Biochemist: The target is an endonuclease.

Target sequence: MSLIKIHLDNKSPKGKPQKKAYKEGLRYYSETEAKMFRSTWERELAELLTSLGITYEFEPIRYFYKAHKDSYLPDFYLPEYNTYIEVKGYYDKRSQKRCNLFRQYQGSQYGFFLYMKEERDIVLGNPEMIYTYLGIAQEELQRRKNND

Starting minibinder sequence: SDKEMGHLARFLIGLLKNLAKNKKVSPKNREKAKELAAQVKAIYAKGRYGAEDAAELAKIIKQMIPIREASGDTSRTAKMALTFLRDSVEDLEQ

This is the structural model for those sequences.
């Protein structure tokens, strides 16, 4: 039990995930959150949000873009701020397309910000910067509402 | 509103703490950022906010802007923060 490989392997949580969760790419267990995540960065952010008392929903809703033959499952929704956070260690073309679609179709309804290496490094050194990034997302949402 | 002012104060505290640790910011300006953070924290702690608090936050933001500009920090966060600060001053002074 004290030898749970979740911290060493990043592929296998304590006593192995249920086969269904593992096959769906949920490999990183958090005891604090009592749930599985898809990457160590997502688990880390979830634990940080809880430590700050911020409510979140992990992968709550998939958005479909039929005209574009695509869909998008945002990583986190923060209901207290009406804002989605997308955690990206590598921001490839597919991720860019999906984030752009979300901003195009949902950007006047919800705040949105990308949590990449720069944001992560800053927040790890100063967790209160999460509120700053949320505020920037709120200002962007307001600008989009005003232009619609 | 009190909710919007509280959110702004919390956003500014995050930025000021980041400025106080930013090696591109001069030691004198890092100390100024700490002083400004304490001022924003004092306002935030009131829980209720009037026109005088909005004016004081605007004065604080106006001091933050040149500190950020002088740092030469061109990171994504620095650029977004500068836009946020300028927009906030406009909002507070309307």
């Amino acid at each position: 039990m004290s030898l749970i490989k979740i911290h060493l392997d990043n592929k296998s949580p304590k006593g192995k995930p249920q086969k269904k969760a593992y096959k769906e790419g949920l490999r990183y267990y958090s005891e604090t959150e009592a749930k599985m995540f898809r990457s160590t960065w997502e688990r880390e952010l979830a634990e940080l949000l809880t430590s700050l008392g911020i409510t979140y929903e992990f992968e709550p809703i998939r958005y479909f873009y039929k005209a574009h033959k695509d869909s998008y499952l945002p990583d986190f929704y923060l209901p207290e701020y009406n804002t989605y956070i997308e955690v990206k260690g590598y921001y490839d073309k597919r991720s860019q397309k999906r984030c752009n679609l979300f901003r195009q179709y949902q950007g006047s309804q919800y705040g949105f910000f990308l949590y990449m290496k720069e944001e992560r490094d800053i927040v790890l050194g100063n967790p209160e910067m999460i509120y700053t990034y949320l505020g920037i997302a709120q200002e962007e949402l307001q600008r989009r509402k005003n232009n619609d | 509103s009190d909710k919007e002012m509280g959110h702004l104060a919390r956003f500014l505290i995050g930025l000021l703490k980041n400025l106080a640790k930013n090696k591109k910011v001069s030691p004198k300006n890092r100390e100024k950022a700490k002083e400004l953070a304490a001022q924003v924290k004092a306002i935030y702690a009131k829980g209720r906010y009037g026109a005088e608090d909005a004016a004081e936050l605007a004065k604080i933001i106006k001091q933050m802007i040149p500190i950020r500009e002088a740092s030469g920090d061109t990171s994504r966060t620095a650029k977004m923060a500068l836009t946020f600060l300028r927009d906030s001053v406009e909002d507070l002074e309307q």

Structural biologist: Every structure and every verdict on binding here comes from computation, with no experimental measurement behind it.

Biochemist: With that binder as the template, how does R76S/D87E fare?

Structural biologist: It ranks far worse. Binder R76 forms salt bridges with target E118 and E119, while binder D87 pairs with target R143 despite lying near the like-charged E139. The mutant cannot be placed reliably on the target. Losing a positive charge beside two glutamates is a plausible cause, but either substitution could contribute.

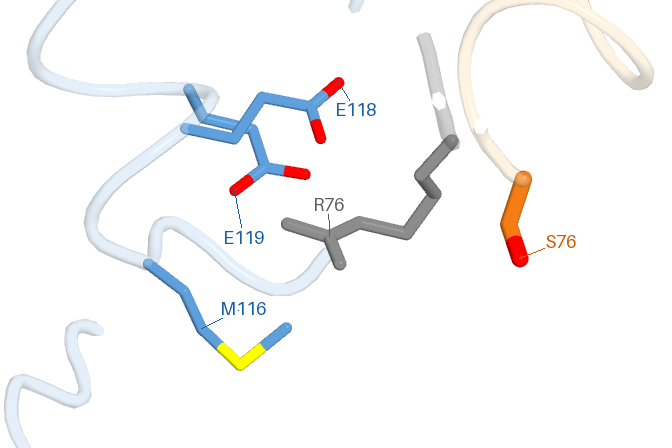
R76S, overlaid on the template's pose near target M116, E118 and E119, with the old side chain gray, the new one orange and target residues blue. The close-ups each come from a single predicted structure, whose polar contacts are dashed; the text goes by what most predictions agree on, which may be fewer bonds.

Biochemist: What about G14N/F84Y?

Structural biologist: That pair is computed to be strongly unfavorable. G14, in binder helix 1, makes a backbone hydrogen bond to target N126, and F84, in helix 4, rests against target G135, I136 and E139. Both substitutions add bulk and polarity, which may crowd these close approaches, though no dependable pose emerges to show it.

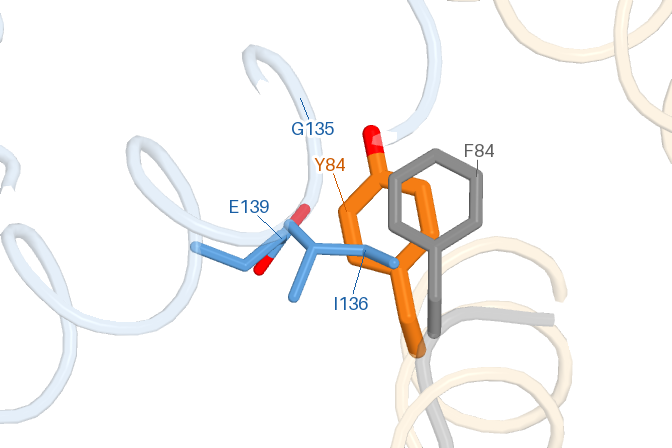
F84Y, overlaid on the template's pose, with target G135, I136 and E139.

Biochemist: And N18L on its own?

Structural biologist: It ranks much worse. N18, in binder helix 1, lies against target M129. Leucine might seem a natural partner for methionine, yet the mutant has no convincing docked arrangement. Apparently hydrophobicity alone is not enough at this position.

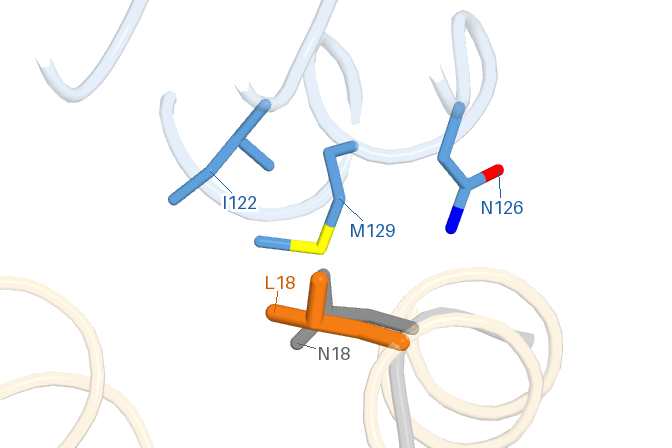
N18L beside target I122, N126 and M129.

Biochemist: What does M80W do?

Structural biologist: It is computed to be highly unfavorable. M80, in binder helix 4, contacts target I136, and with tryptophan the binder's placement becomes uncertain. A slender, flexible chain can adapt to that surface, whereas a broad, rigid indole may not fit.

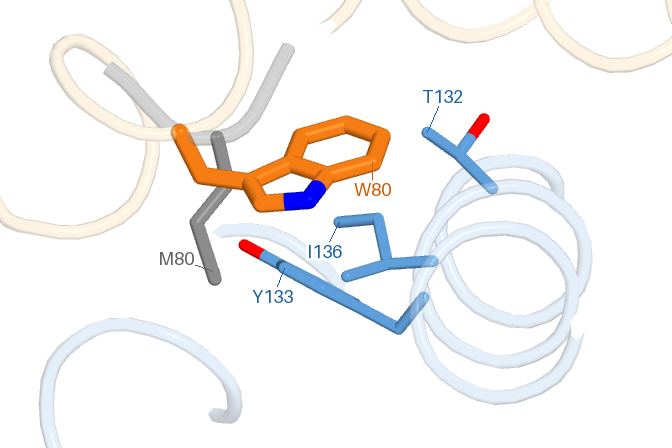
M80W with target T132, Y133 and I136.

Biochemist: How does F11Y/R76L compare with the template?

Structural biologist: This mutant ranks far worse. F11, in binder helix 1, nestles among target Y131, T132, L134 and G135, where an added hydroxyl could be awkward. Leucine at binder position 76 cannot form arginine's salt bridges. Without a trustworthy pose or separate mutants, the blame cannot be divided.

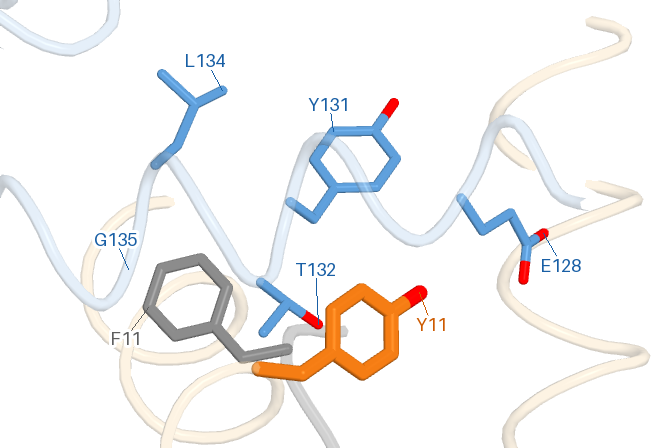
F11Y among target E128, Y131, T132, L134 and G135.

Biochemist: What happens with S75H?

Structural biologist: It ranks worse. S75 sits in a binder loop and only grazes target E118, as does the histidine. The contacts don't explain the decline.

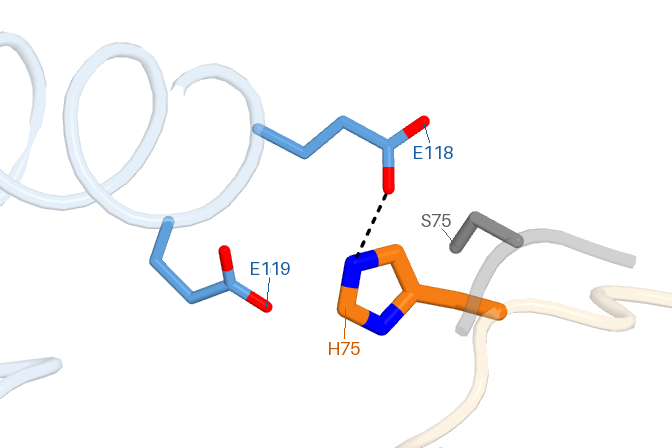
S75H near target E118 and E119.

Biochemist: Where does N18G/R76V land?

Structural biologist: The combination is computed to be very unfavorable. Glycine removes the side chain that meets target M129 and tends to destabilize helices, while valine gives up the charge facing target E118 and E119. Either might explain why the prediction settles on no clear binding mode.

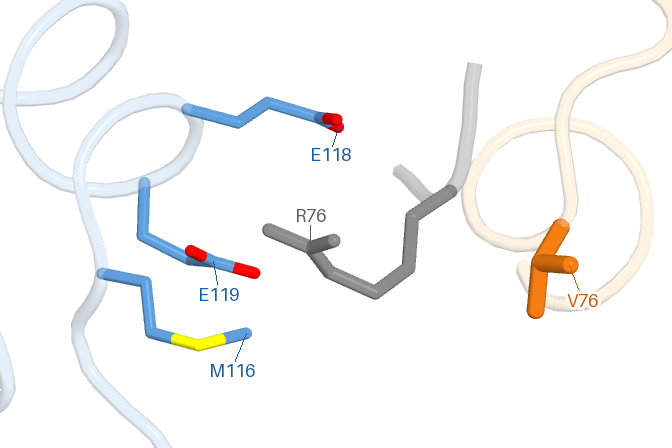
R76V, overlaid on the template's pose, with target M116, E118 and E119.

Biochemist: How about N18Y?

Structural biologist: It ranks far better and becomes the template. Where asparagine packs only against target M129, tyrosine spans I122, N126 and M129. Its ring and hydroxyl probably suit this partly hydrophobic, partly polar patch in a way leucine cannot. The gain comes despite losses elsewhere: binder F11 stops packing against target T132, and binder G14 and K21 lose their hydrogen bonds to target N126 and G125, respectively.

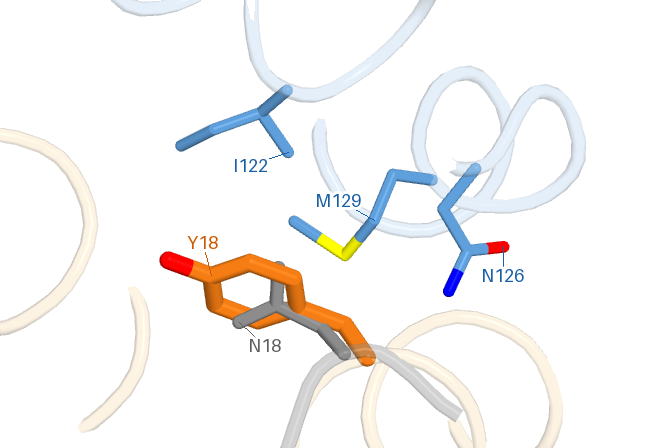
N18Y beside target I122, N126 and M129.

Biochemist: With Y18 carried forward, what does I13L/K21I give?

Structural biologist: A mutant that ranks much worse. Both helix 1 positions are peripheral before and after, with 13 brushing target E128 and 21 skimming target G125 and N126. Binder G14 regains its hydrogen bond, but packing is lost between binder F11 and target L134, and between binder L15 and target T132. The substitutions may therefore alter how the helix seats.

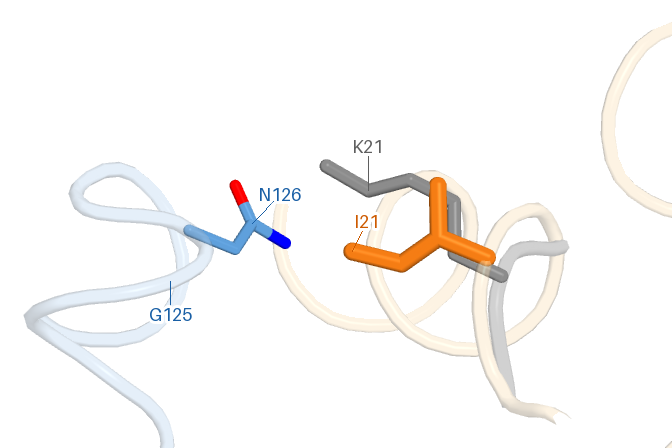
K21I near target G125 and N126.

Biochemist: And R10Y/R76Y?

Structural biologist: That is computed to be strongly unfavorable. In the template, binder R10 packs and hydrogen bonds with target Y131, while binder R76 contacts target M116 and E118 and pairs with E119. The mutant docks differently: its Y10 moves to target G125, N126 and M129, and its Y76 to target R103, F112 and L114. These new contacts apparently cannot replace the original arrangement.

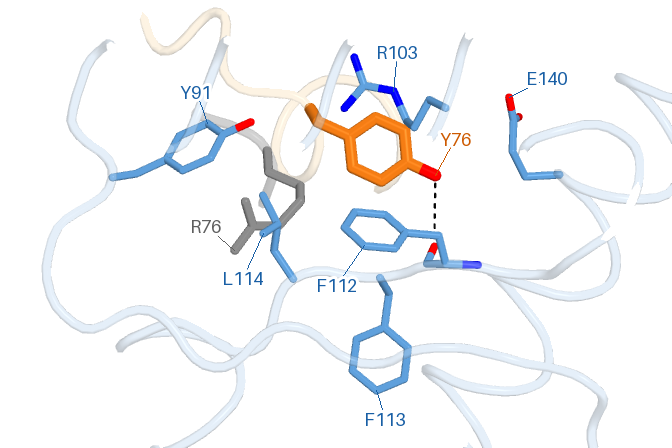
R76Y, with the old binder overlaid on the new pose, near target R103, F112 and L114.

Biochemist: What is the result for K3L/L15V?

Structural biologist: It ranks far worse. Binder K3 has marginal contact with target E80, and leucine there finds no consistent partner. Binder V15 still lies against target T132 but lacks L15's backbone hydrogen bond. Meanwhile binder F11 trades its packing against target Y81, Y131 and L134 for T132. Valine, shorter and less suited to helices, may disturb helix 1, although its effect is not isolated.

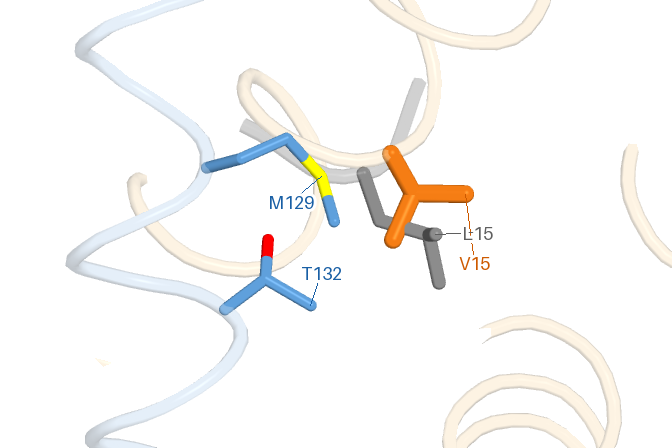
L15V with target M129 and T132.

Biochemist: What about K21F?

Structural biologist: This substitution is computed to be unfavorable. Lysine lightly touches target G125 and N126, whereas phenylalanine holds no lasting contact, and the pose shifts. Binder G14 recovers its bond to target N126, but binder F11 slides from target Y81, Y131 and L134 onto T132 and I136. A hydrophobic group seems to offer little at this edge.

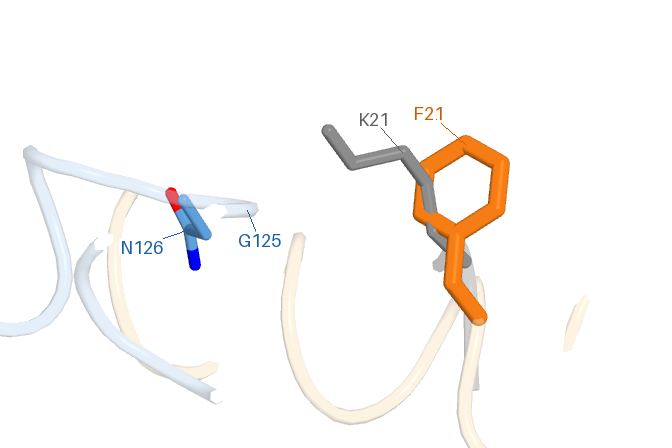
K21F near target G125 and N126.

Biochemist: How does D91N turn out?

Structural biologist: It ranks about the same, so the template keeps D91. This helix 4 aspartate sits near target E139, another negative charge. Asparagine removes that pairing but makes no stable contact of its own, suggesting that any repulsion costs little.

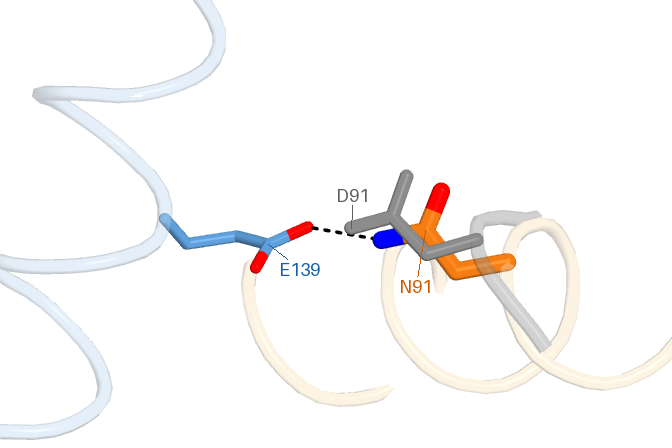
D91N with target E139.

Biochemist: And R10K/T77S?

Structural biologist: The mutant ranks worse. Binder K10 preserves arginine's packing and hydrogen bond with target Y131. T77, in binder helix 4, hydrogen bonds to target E118 and Y133 and packs against I122 and Y133, but serine keeps only a bond to E118. Binder R76 also loses its packing against that glutamate. Threonine's missing methyl group is the likelier cause.

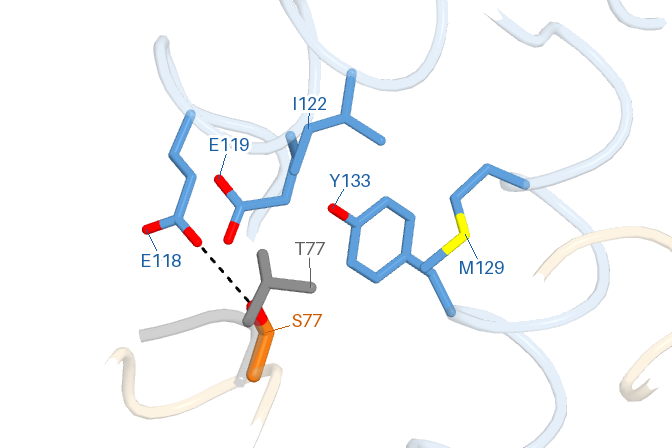
T77S among target E118, I122 and Y133.

Biochemist: What comes of K17R/M80R?

Structural biologist: It is computed to be roughly neutral and is not carried forward. Binder R17 retains lysine's packing and salt bridge with target E128. Binder R80 still meets target I136, fitting the idea that a flexible chain is tolerated there, and adds a salt bridge to E140. Binder D87 and E90 also gain contacts with target R143. Exposed charge pairs compete with water, which may be why the additions bring no clear benefit.

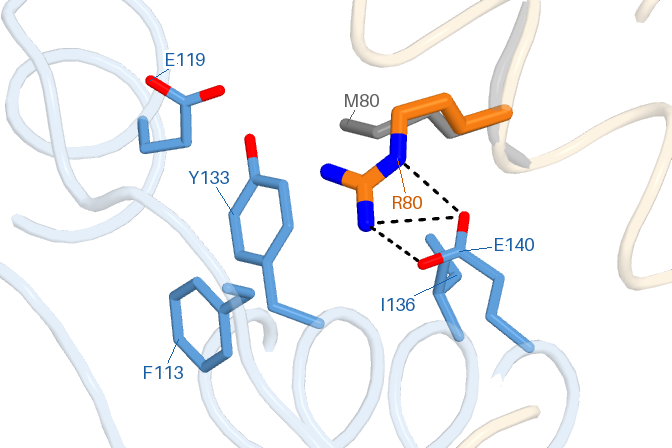
M80R with target Y133, I136 and E140.

Biochemist: How does T77S/D91A do?

Structural biologist: It ranks far worse. Here binder S77 keeps the hydrogen bonds and the packing against target Y133 but loses I122, while binder A91 has no regular partner. Among other rearrangements, binder R76 swaps packing for a salt bridge at target E118, and binder F84 loses target E139. Both serine mutants give up the I122 contact, which points to threonine's methyl, though neither tests it alone.

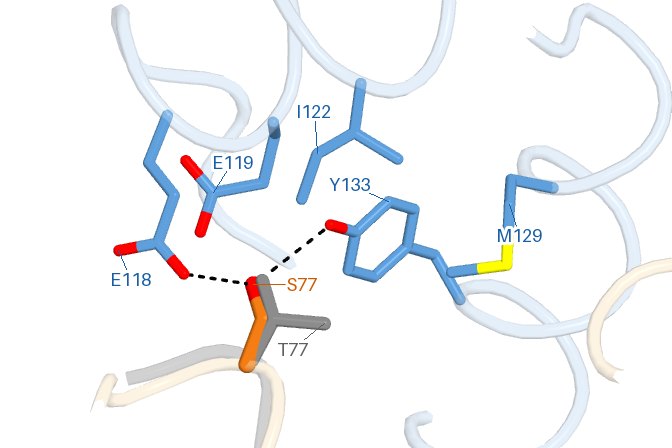
T77S with target E118, E119, I122, M129 and Y133.

Biochemist: What about S75G?

Structural biologist: The ranking is essentially unchanged, and the template stays. Glycine, like serine, scarcely reaches target E118. Binder K21 gains hydrogen bonds to target G125 and N126, and binder R76 a salt bridge to target E118, without evident advantage. The serine side chain seems dispensable, even though histidine is a poorer replacement.

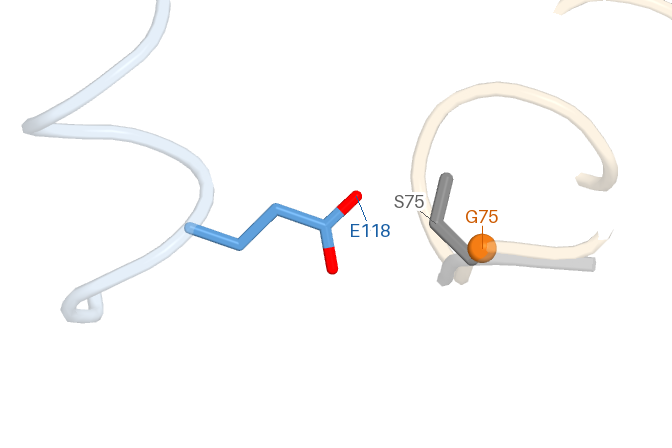
S75G near target E118.

Biochemist: And R10K/F11A?

Structural biologist: That pair is computed to be favorable and becomes the template. Binder K10 stays against target Y131 without arginine's hydrogen bond. Binder A11 keeps the backbone hydrogen bond to target T132 but sheds the ring's packing against Y81, Y131, L134 and G135. Elsewhere, binder K3 gains a hydrogen bond to the backbone of target E80, binder H7 gains one to target Q138, and binder D87 packs against target R143. A smaller residue at 11 may let the helix settle differently, but the credit belongs to the pair.

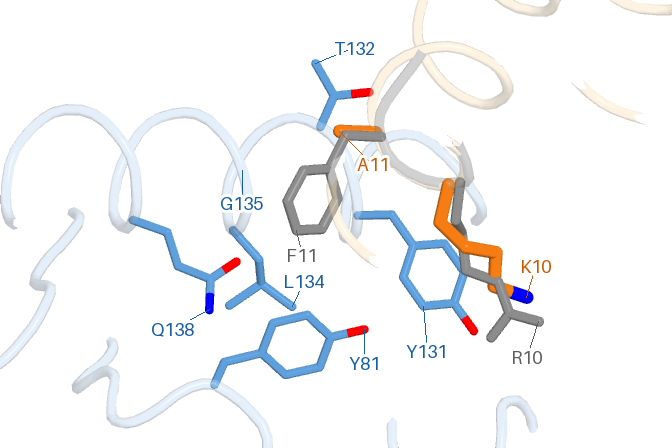
F11A and R10K with target Y81, Y131, T132, L134, G135 and Q138.

Biochemist: Which design comes out best overall?

Structural biologist: The one carrying R10K/F11A/N18Y. It ranks far better than the start, and its interface is predicted with confidence.

Its sequence: SDKEMGHLAKALIGLLKYLAKNKKVSPKNREKAKELAAQVKAIYAKGRYGAEDAAELAKIIKQMIPIREASGDTSRTAKMALTFLRDSVEDLEQ

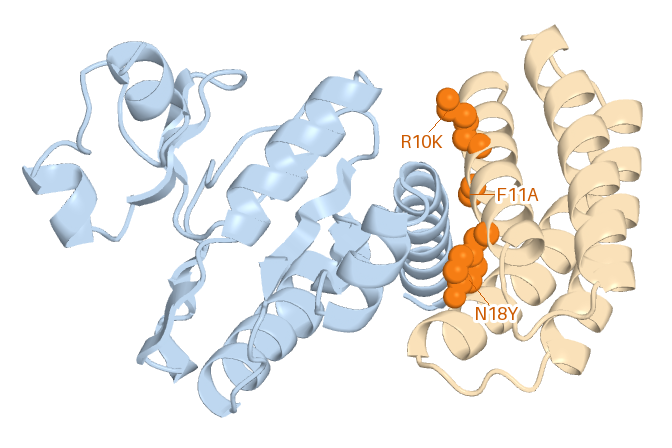
The whole final complex, with the target pale blue, the binder pale orange and side chains that differ from the start as orange spheres.

Biochemist: So what does this target want from a binder?

Structural biologist: The predictions favor two helices with a packed center and complementary charges around it. On binder helix 1, the clearest preference is tyrosine at 18, covering target I122, N126 and M129. Alongside it, they favor leucine at 15 against target M129 and T132, a positive residue at 17 for target E128, and lysine at 10 together with alanine at 11. Binder K3 and H7 add hydrogen bonds.

On helix 4, the favored pattern is arginine at 76 facing target E118 and E119, threonine at 77 meeting target I122 and Y133, and a flexible chain at 80 with phenylalanine at 84 over target I136. Acidic residues at 87, 90 and 91 pair with target R143, though the charge at 91 appears optional.

The predictions argue against leucine at 18, tryptophan at 80, histidine at 75 and hydrophobic residues at 21. Replacing binder R76 or shortening L15 or T77 also looks risky, although that evidence comes only from paired substitutions.